Target, a bacterial JAB1/MPN/MOV34 metalloenzyme domain: MGSLRIAADLLAAMRAHGEETFPDECCGALLREAGGSLSLRRWTNIQNQLHRDDPEKHPRNARTAYYIDPKELLAVTRELDEAGGAIAALYHSHPDHAAYFSAEDRARAVIEDWDEPIYPDAAYIVLSVMGGEARDIKAFVWDDDAREFVEQDVEADQ

Starting binder, a nanobody numbered sequentially along its chain: QVQLVESGGGLVQAGGSLRLSCAVSGRFRSIYAMGWFRQAPGKEREFVATISGPRGNTLYADSVKGRFTISRDTAKNMVFLQMNSLKIEDTALYYCAVLLNLFDSSVSDPEGYQYWGQGTQVTVSS

Co-folded model of the target and the binder:
């Protein structure tokens, strides 16, 4: 696999989002419209609320985990369904850690019972935010032959 | 506006069969999965079966494997549950549910489903 090309202003928006929420993880998406153009959608990470409400079920807070607000995910899902678009990428940040695709990230991306990706055509983008400053961005895409996510380079598209 | 309407419930003798239907109204280009759940008096709602929209993958609770079959008609946005060899323990209110999106990778968790019907009663007598 070669590289994932993303408009420079969308990459800048992802970095800004990750820096804004530091030291908590951010989450969001790149949405592909019917005409093929991409737009960025920020989502609310509700992991702190879930941790406060039920720490046995949610032992990690937003510094080390994220949980997409279900109402916001549903709203985007319905928007794309009506307009004919799709989720092109899902992104989140790793505060004070490298940009890698963790075992937990994989577990959230694959339907365990069927060993199938939830979004087989989407990239997962991980942004490293070190000390409040955005650093590396890496992308991970599903490889049907390997049954695994593989890393792709992220290139700015002017 | 989305509505799910179950039908096909009723009273049946043990060993008998019933076929449940669920119609989904509203506009969706795709539904990720449609499922059946049930709740007996005094018990929590439990997973019965689910079927994915695009690929037709199925999952069954262990208690119903080999006896129940889930199927769908995607053109009509309908899902069905064929229940054979019914047991008294299958007595419950049966709910249809729709999963439009999934973040937490479990299709058997009722908390992941966004739309629910009001249920249809299945009563199995000896």
């Amino acid at each position: 696999m070669g590289s994932l090309r993303i408009a420079a202003d969308l990459l800048a928006a992802m970095r800004a989002h990750g820096e804004e929420t530091f030291p908590d993880e951010c989450c969001g998406a790149l949405l592909r419209e019917a005409g093929g153009s991409l737009s960025l959608r920020r989502w609310t990470n509700i992991q702190n609320q879930l941790h406060r409400d039920d720490p046995e079920k949610h032992p990690r807070n937003a510094r080390t985990a994220y949980y997409i607000d279900p109402k916001e995910l549903l709203a985007v899902t319905r928007e794309l369904d009506e307009a004919g678009g799709a989720i092109a990428a899902l992104y989140h940040s790793h505060p004070d850690h490298a940009a890698y695709f963790s075992a937990e990230d994989r577990a959230r991306a694959v339907i365990e019972d069927w060993d199938e990706p939830i979004y087989p055509d989407a990239a997962y983008i991980v942004l490293s935010v070190m000390g409040g400053e955005a650093r590396d961005i890496k992308a991970f895409v599903w490889d049907d032959d390997a049954r695994e996510f593989v890393e792709q380079d992220v290139e700015a598209d002017q | 506006q989305v509505q799910l309407v179950e039908s096909g419930g009723g009273l049946v003798q043990a060993g008998g069969s019933l076929r449940l239907s669920c119609a989904v109204s509203g506009r969706f280009r795709s539904i990720y999965a449609m499922g059946w759940f049930r709740q007996a008096p005094g018990k929590e709602r439990e997973f019965v079966a689910t079927i994915s929209g695009p690929r037709g993958n199925t999952l069954y609770a262990d208690s119903v494997k080999g006896r129940f079959t889930i199927s769908r008609d995607t053109a009509k946005n309908m899902v069905f549950l064929q229940m054979n060899s019914l047991k008294i323990e299958d007595t419950a209110l049966y709910y249809c549910a729709v999963l439009l999106n999934l973040f937490d990778s479990s299709v058997s968790d009722p908390e992941g489903y966004q739309y629910w019907g009001q249920g249809t009663q299945v009563t199995v007598s000896s």

The site spans the target's helical stretch from L73 to E82, the nearby Y66 to I68, and a region from R108 to P120 that is mostly loop. All structures and outcomes here are computed predictions, scored where the proteins meet, and none is measured. Every change is in the binder, and each variant is compared with the parent sequence, the best design so far.

Problem: L59 in CDR2 rests on target D113 and W114, while S105 in CDR3 hydrogen-bonds to the backbone of target A107 and V110. What do L59F and S105R do?

Solution: The variant is far inferior by the score. F59 keeps the same partners, while R105 trades the serine's bonds for packing on target A107 and a backbone bond with E112. Either larger side chain may fit poorly.

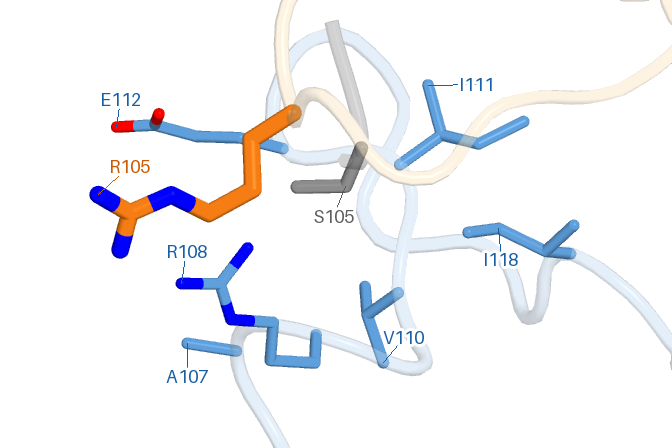
S105R near target A107, V110 and E112, with the old side chain gray, the new one orange and target residues blue. Throughout, dashed lines are the polar contacts of just the one model drawn; the text counts only contacts that most of the models share.

Problem: Y32 in CDR1 touches target I111, and S52 in CDR2 touches target W114. How do Y32V and S52L fare?

Solution: By the score, the pair is inferior. V32 only grazes target I111 and I118, while L52 lies against W114 and E116. Leucine may be an awkward neighbour for that charged glutamate.

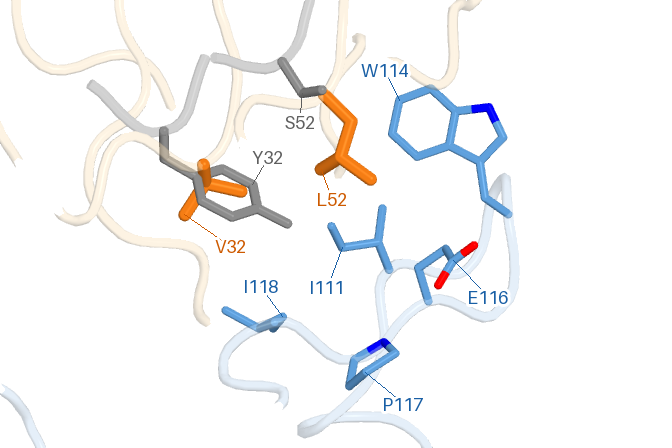
S52L and Y32V near target I111, W114, E116 and I118.

Problem: N101 in CDR3 touches target L73 and hydrogen-bonds to T77. What follows from N101D, with Y32L and S105Y at positions already met?

Solution: This variant is also inferior. D101 keeps only target L73, L32 shifts to I118, and Y105 finds no lasting partner. A charge beside a hydrophobic helix face could be costly.

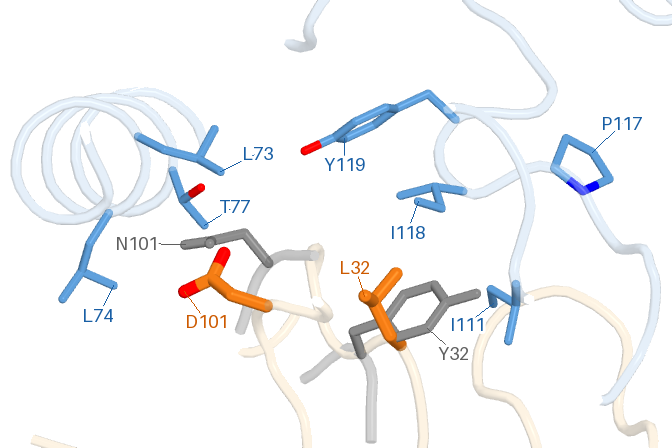
N101D and Y32L near target L73, T77, I111 and I118.

Problem: F103 in CDR3 nestles against target Y66, Y67, I68 and R108. What happens when F103I joins L59F?

Solution: The result is far inferior, and the complex cannot be modelled reliably. Isoleucine may be unable to replace the ring's broad surface, though L59F is also suspect.

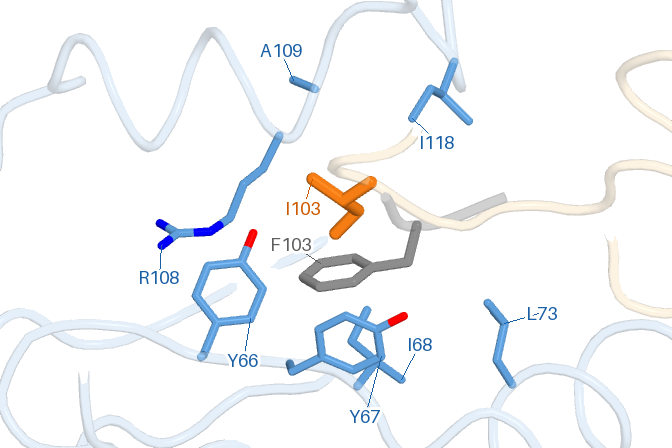
F103I near target Y66, Y67, I68 and R108.

Problem: F28 in CDR1 only brushes target D81. What does F28Y do alongside F103R, at the ring beside target Y66 to I68?

Solution: The score again marks the variant far inferior. Y28 holds no stable contact. R103 hydrogen-bonds to target Y67 and reaches P70 but gives up Y66, I68 and R108, suggesting that polar bonds are a poor exchange for aromatic packing here.

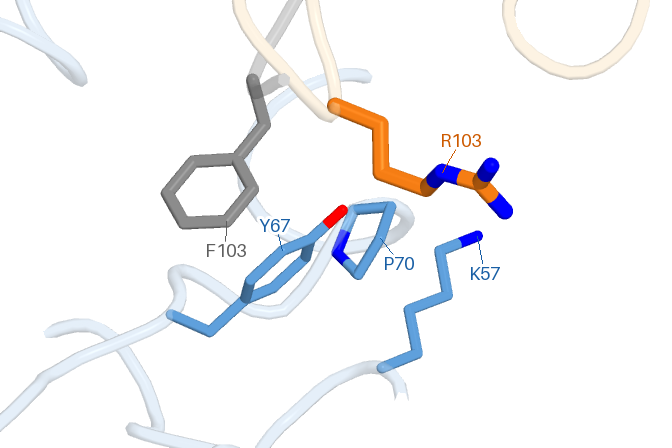
F103R near target Y67 and P70, with the old binder laid onto the new pose.

Problem: V107 in CDR3 sits against target I111 and W114. How does V107Y fare with F28R, beside target D81?

Solution: The variant is far inferior, with no trustworthy placement on the target. Tyrosine may be too large for the valine's space, but without contacts this is a guess.

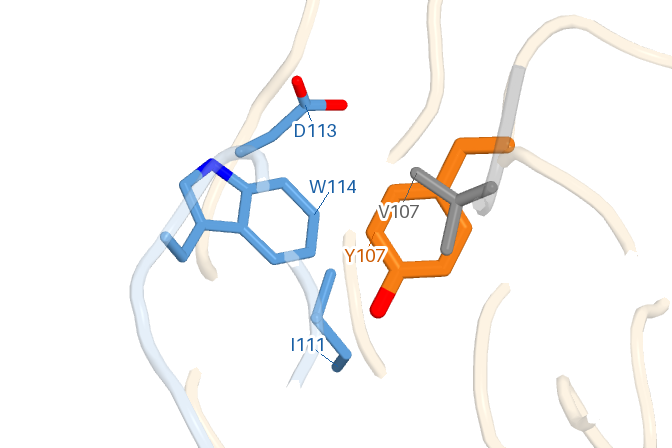
V107Y near target I111, D113 and W114.

Problem: In CDR3, L100 skims target L74 and T77, and Y115 hydrogen-bonds to target R78. What comes of L100I and Y115F, together with L59Y?

Solution: They are far inferior by the score. I100 and F115 both touch target L74, but the bond to R78 goes with the hydroxyl, and binder N101 loses T77. Y59 adds no partner, hinting again that a ring offers nothing there.

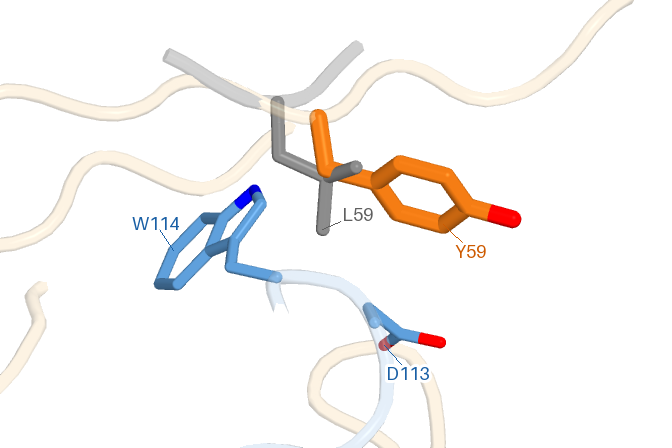
L59Y near target D113 and W114.

Problem: R55 in CDR2 forms a salt bridge with target E116. What is the effect of R55W with Y32S and S105K?

Solution: This combination is inferior. W55 spreads over target E116, P117 and P120, K105 touches A107 and R108, and S32 makes only faint contact. Binder R29 loses its backbone bond to target D81, so gains on one side may cost contacts on the other.

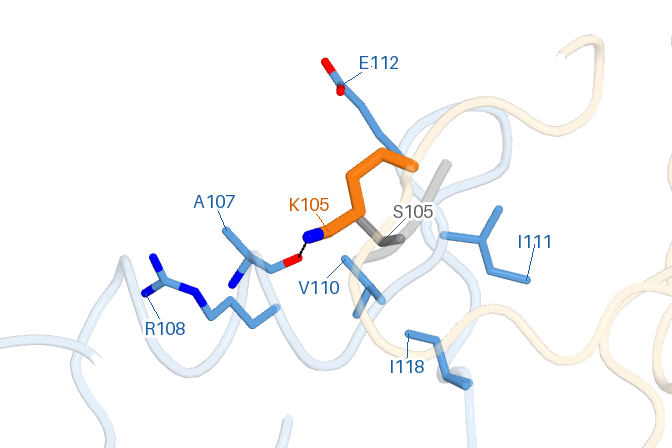
S105K near target A107, R108 and V110.

Problem: N101 meets target L73 and T77, and its neighbour D104 lightly touches target Y67. How do the hydrophobic changes N101L and D104I compare?

Solution: The variant is inferior by the score. L101 retains target L73 but loses T77, and I104 still hardly reaches Y67. The added hydrophobic surface apparently finds little to cover.

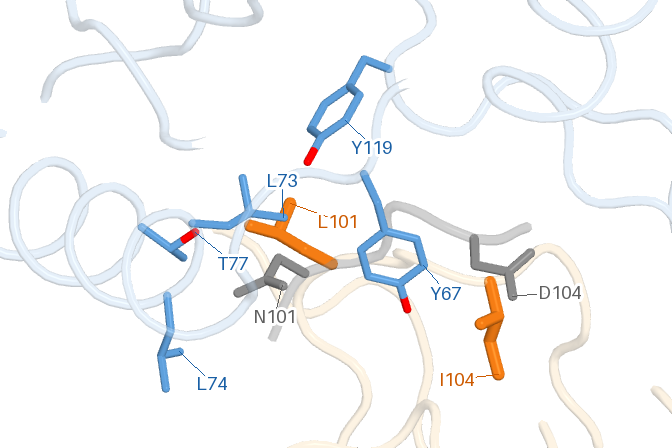
N101L and D104I near target Y67, L73 and T77.

Problem: What if R55, paired with target E116, and N101, bonded to target T77, undergo R55I and N101S?

Solution: The variant is superior by the score and becomes the parent sequence. I55 lies against target E116, S101 touches both L73 and T77, and binder Y32 reaches target I118. Neither the salt bridge nor the hydrogen bond is essential. Smaller residues may let the loops settle, though neither change is tested alone.

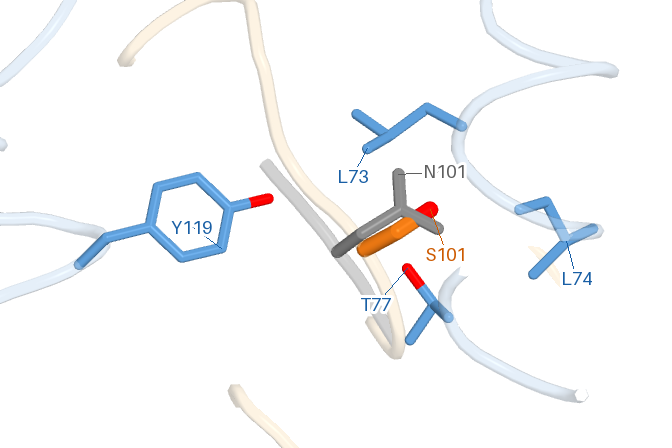
N101S near target L73, L74 and T77.

Problem: R29 in CDR1 engages target D81, G84 and G85, while N57 in CDR2 touches target W114 and hydrogen-bonds to E116. What do R29H and N57S do?

Solution: Against the new parent sequence, they are inferior. S57 keeps both partners, but H29 holds only target D81. Histidine probably lacks the reach to meet the glycines beyond the helix.

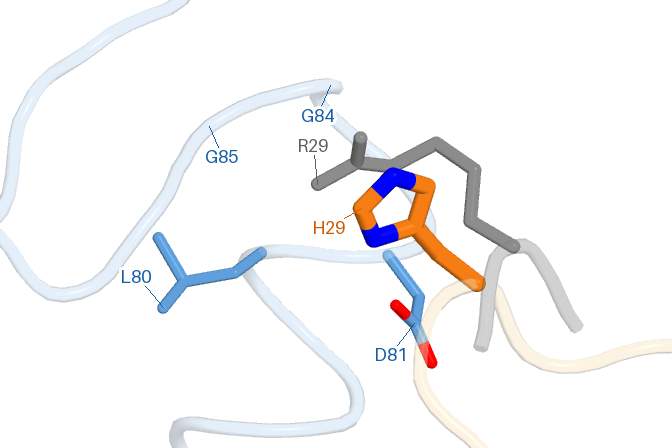
R29H near target D81, G84 and G85.

Problem: N57 and L59 both lie against target W114. How do N57Q and L59Y fare?

Solution: By the score they are far inferior, and the predicted arrangement is uncertain. Every variant with a ring at binder position 59 has fared very poorly, which suggests crowding, although other changes always accompany it.

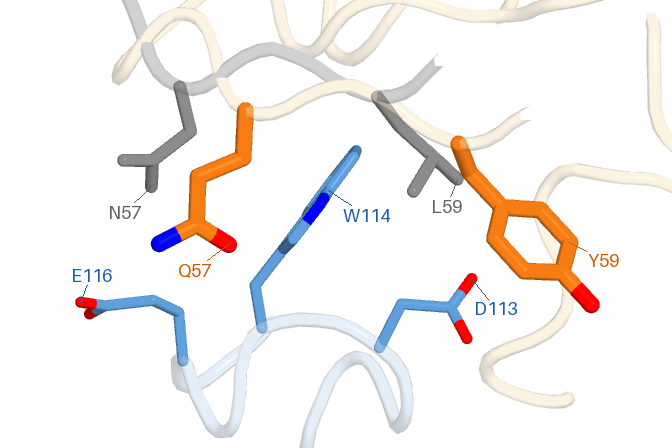
N57Q and L59Y near target D113, W114 and E116.

Problem: Y32 now touches target I118, and L100 touches target L74. What follows from Y32I and L100V?

Solution: This pair is superior and is carried forward. V100 moves onto target T77, while I32 only brushes I111 and I118. Binder S52 gains a hydrogen bond to target E116, and R29 one to the G84 backbone, though S30 and S105 each lose one. The benefit may come from a small shift of the whole interface.

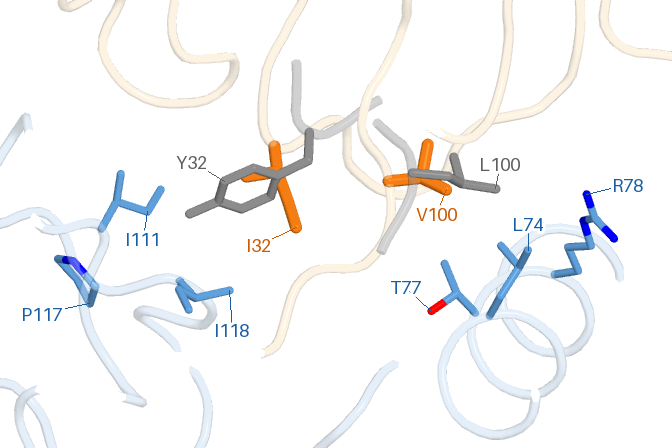
Y32I and L100V near target L74, T77, I111 and I118.

Problem: P54 in CDR2 grazes target E116, S105 now has no regular partner, and V107 meets target I111 and W114. What do P54R, S105M and V107I bring?

Solution: The score finds this variant superior, and all three changes enter the parent sequence. R54 reaches target P120 and forms a salt bridge with D144, I107 keeps the valine's partners, and M105 remains unengaged. Binder R27 also gains contact with target E82. The new charge pair is a plausible, but not isolated, cause.

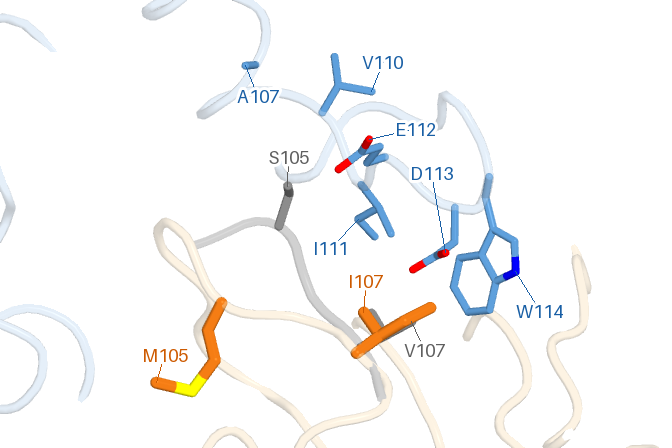
V107I and S105M near target A107, I111 and W114.

Problem: S30 skims target D81, N57 meets W114 and E116, and V100 touches T77. How do the larger residues of S30N, N57W and V100Y fare?

Solution: They are inferior by the score. N30 changes little, W57 keeps its partners, and Y100 spans target L74 to D81 with new hydrogen bonds. Yet binder R27, S52 and L59 lose contacts, so the bulk may displace established packing.

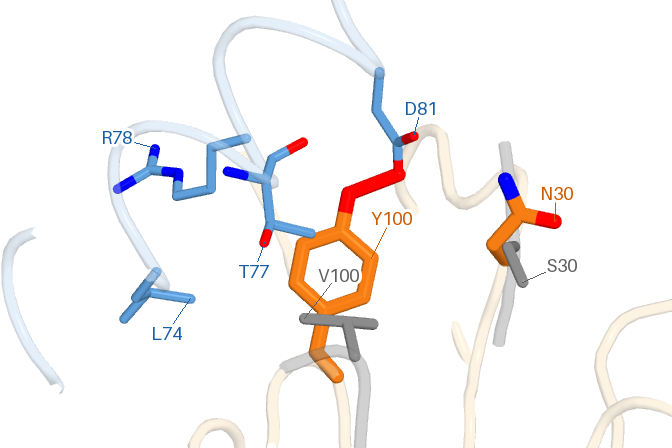
V100Y and S30N near target L74, T77, R78 and D81.

Problem: R27 holds target E82, S52 meets W114 and E116, and R54 pairs with D144. What happens with R27Q, S52V and R54K?

Solution: The variant is far inferior. Q27 leaves target E82, V52 cannot hydrogen-bond to E116, and K54 loses D144 despite keeping its charge. Binder A33, T50 and T58 also lose their hold on target W114. These combined losses probably explain the drop.

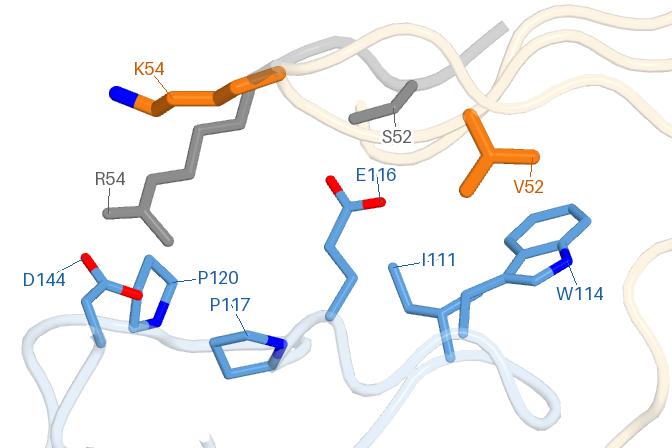
R54K and S52V near target W114, E116, P120 and D144.

Problem: F28 scarcely meets target D81, and I31 has no consistent contact. What do F28T and I31L do?

Solution: The variant is about level by the score, so the parent sequence stays. Neither new residue engages the target, which probably explains the tolerance. Binder S30 gains bonds to target D81 as R29 loses packing there.

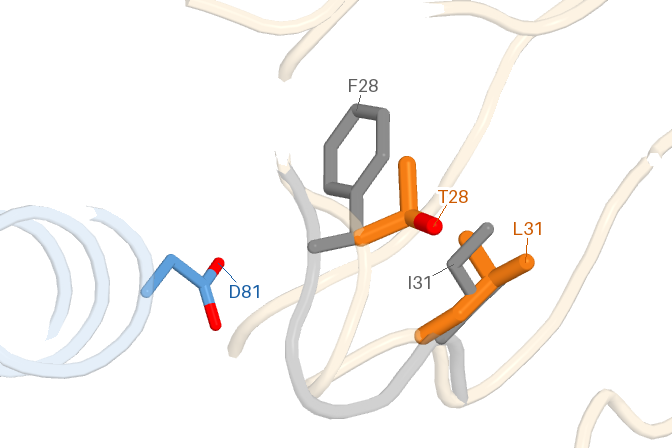
F28T and I31L near target D81.

Problem: Neither M34 in CDR1 nor G53 in CDR2 has a lasting target contact. How do M34V and G53W fare?

Solution: The score is essentially unchanged, and the parent sequence is kept. Both new side chains stay off the target, which likely explains why even tryptophan is tolerated.

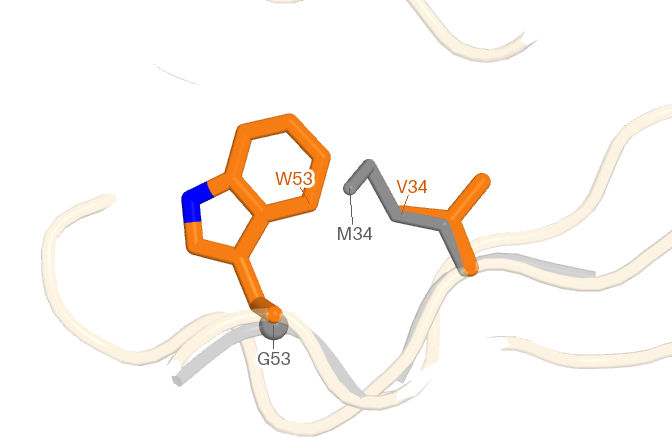
M34V and G53W, with no target residue close enough to draw.

The best design carries Y32I, P54R, R55I, L100V, N101S, S105M and V107I. It is far superior to the start by the score, and its interface is predicted with confidence.

Its sequence: QVQLVESGGGLVQAGGSLRLSCAVSGRFRSIIAMGWFRQAPGKEREFVATISGRIGNTLYADSVKGRFTISRDTAKNMVFLQMNSLKIEDTALYYCAVLVSLFDMSISDPEGYQYWGQGTQVTVSS

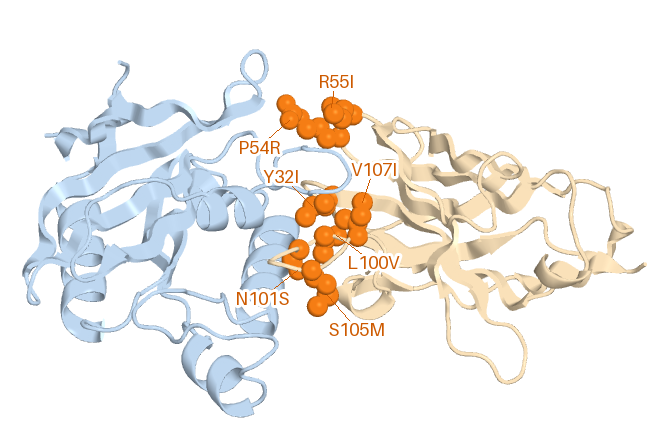
The final complex, with the target pale blue, the binder pale orange and side chains that differ from the start as orange spheres.

The predictions favor a binder that surrounds target W114 with small or aliphatic residues: A33, T50, S52, N57, L59 and I107, plus a backbone bond from T58. Binder S52 and N57 also supply hydrogen bonds to target E116. In CDR3, the favored arrangement puts the F103 ring against target Y66 to I68 and R108, L102 on target I111 and I118, and D104 in a salt bridge with target R108. Compact V100 and S101 suit the target helix at T77 and L73.

At the edges, the predictions favor arginine: binder R27 at target E82, R29 at D81 to G85, and R54 at D144. They disfavor variants with rings at binder positions 59, 100 or 107, a hydrophobic residue at 52, or a replacement for F103. Because changes always come in groups, these preferences are inferences from computed patterns.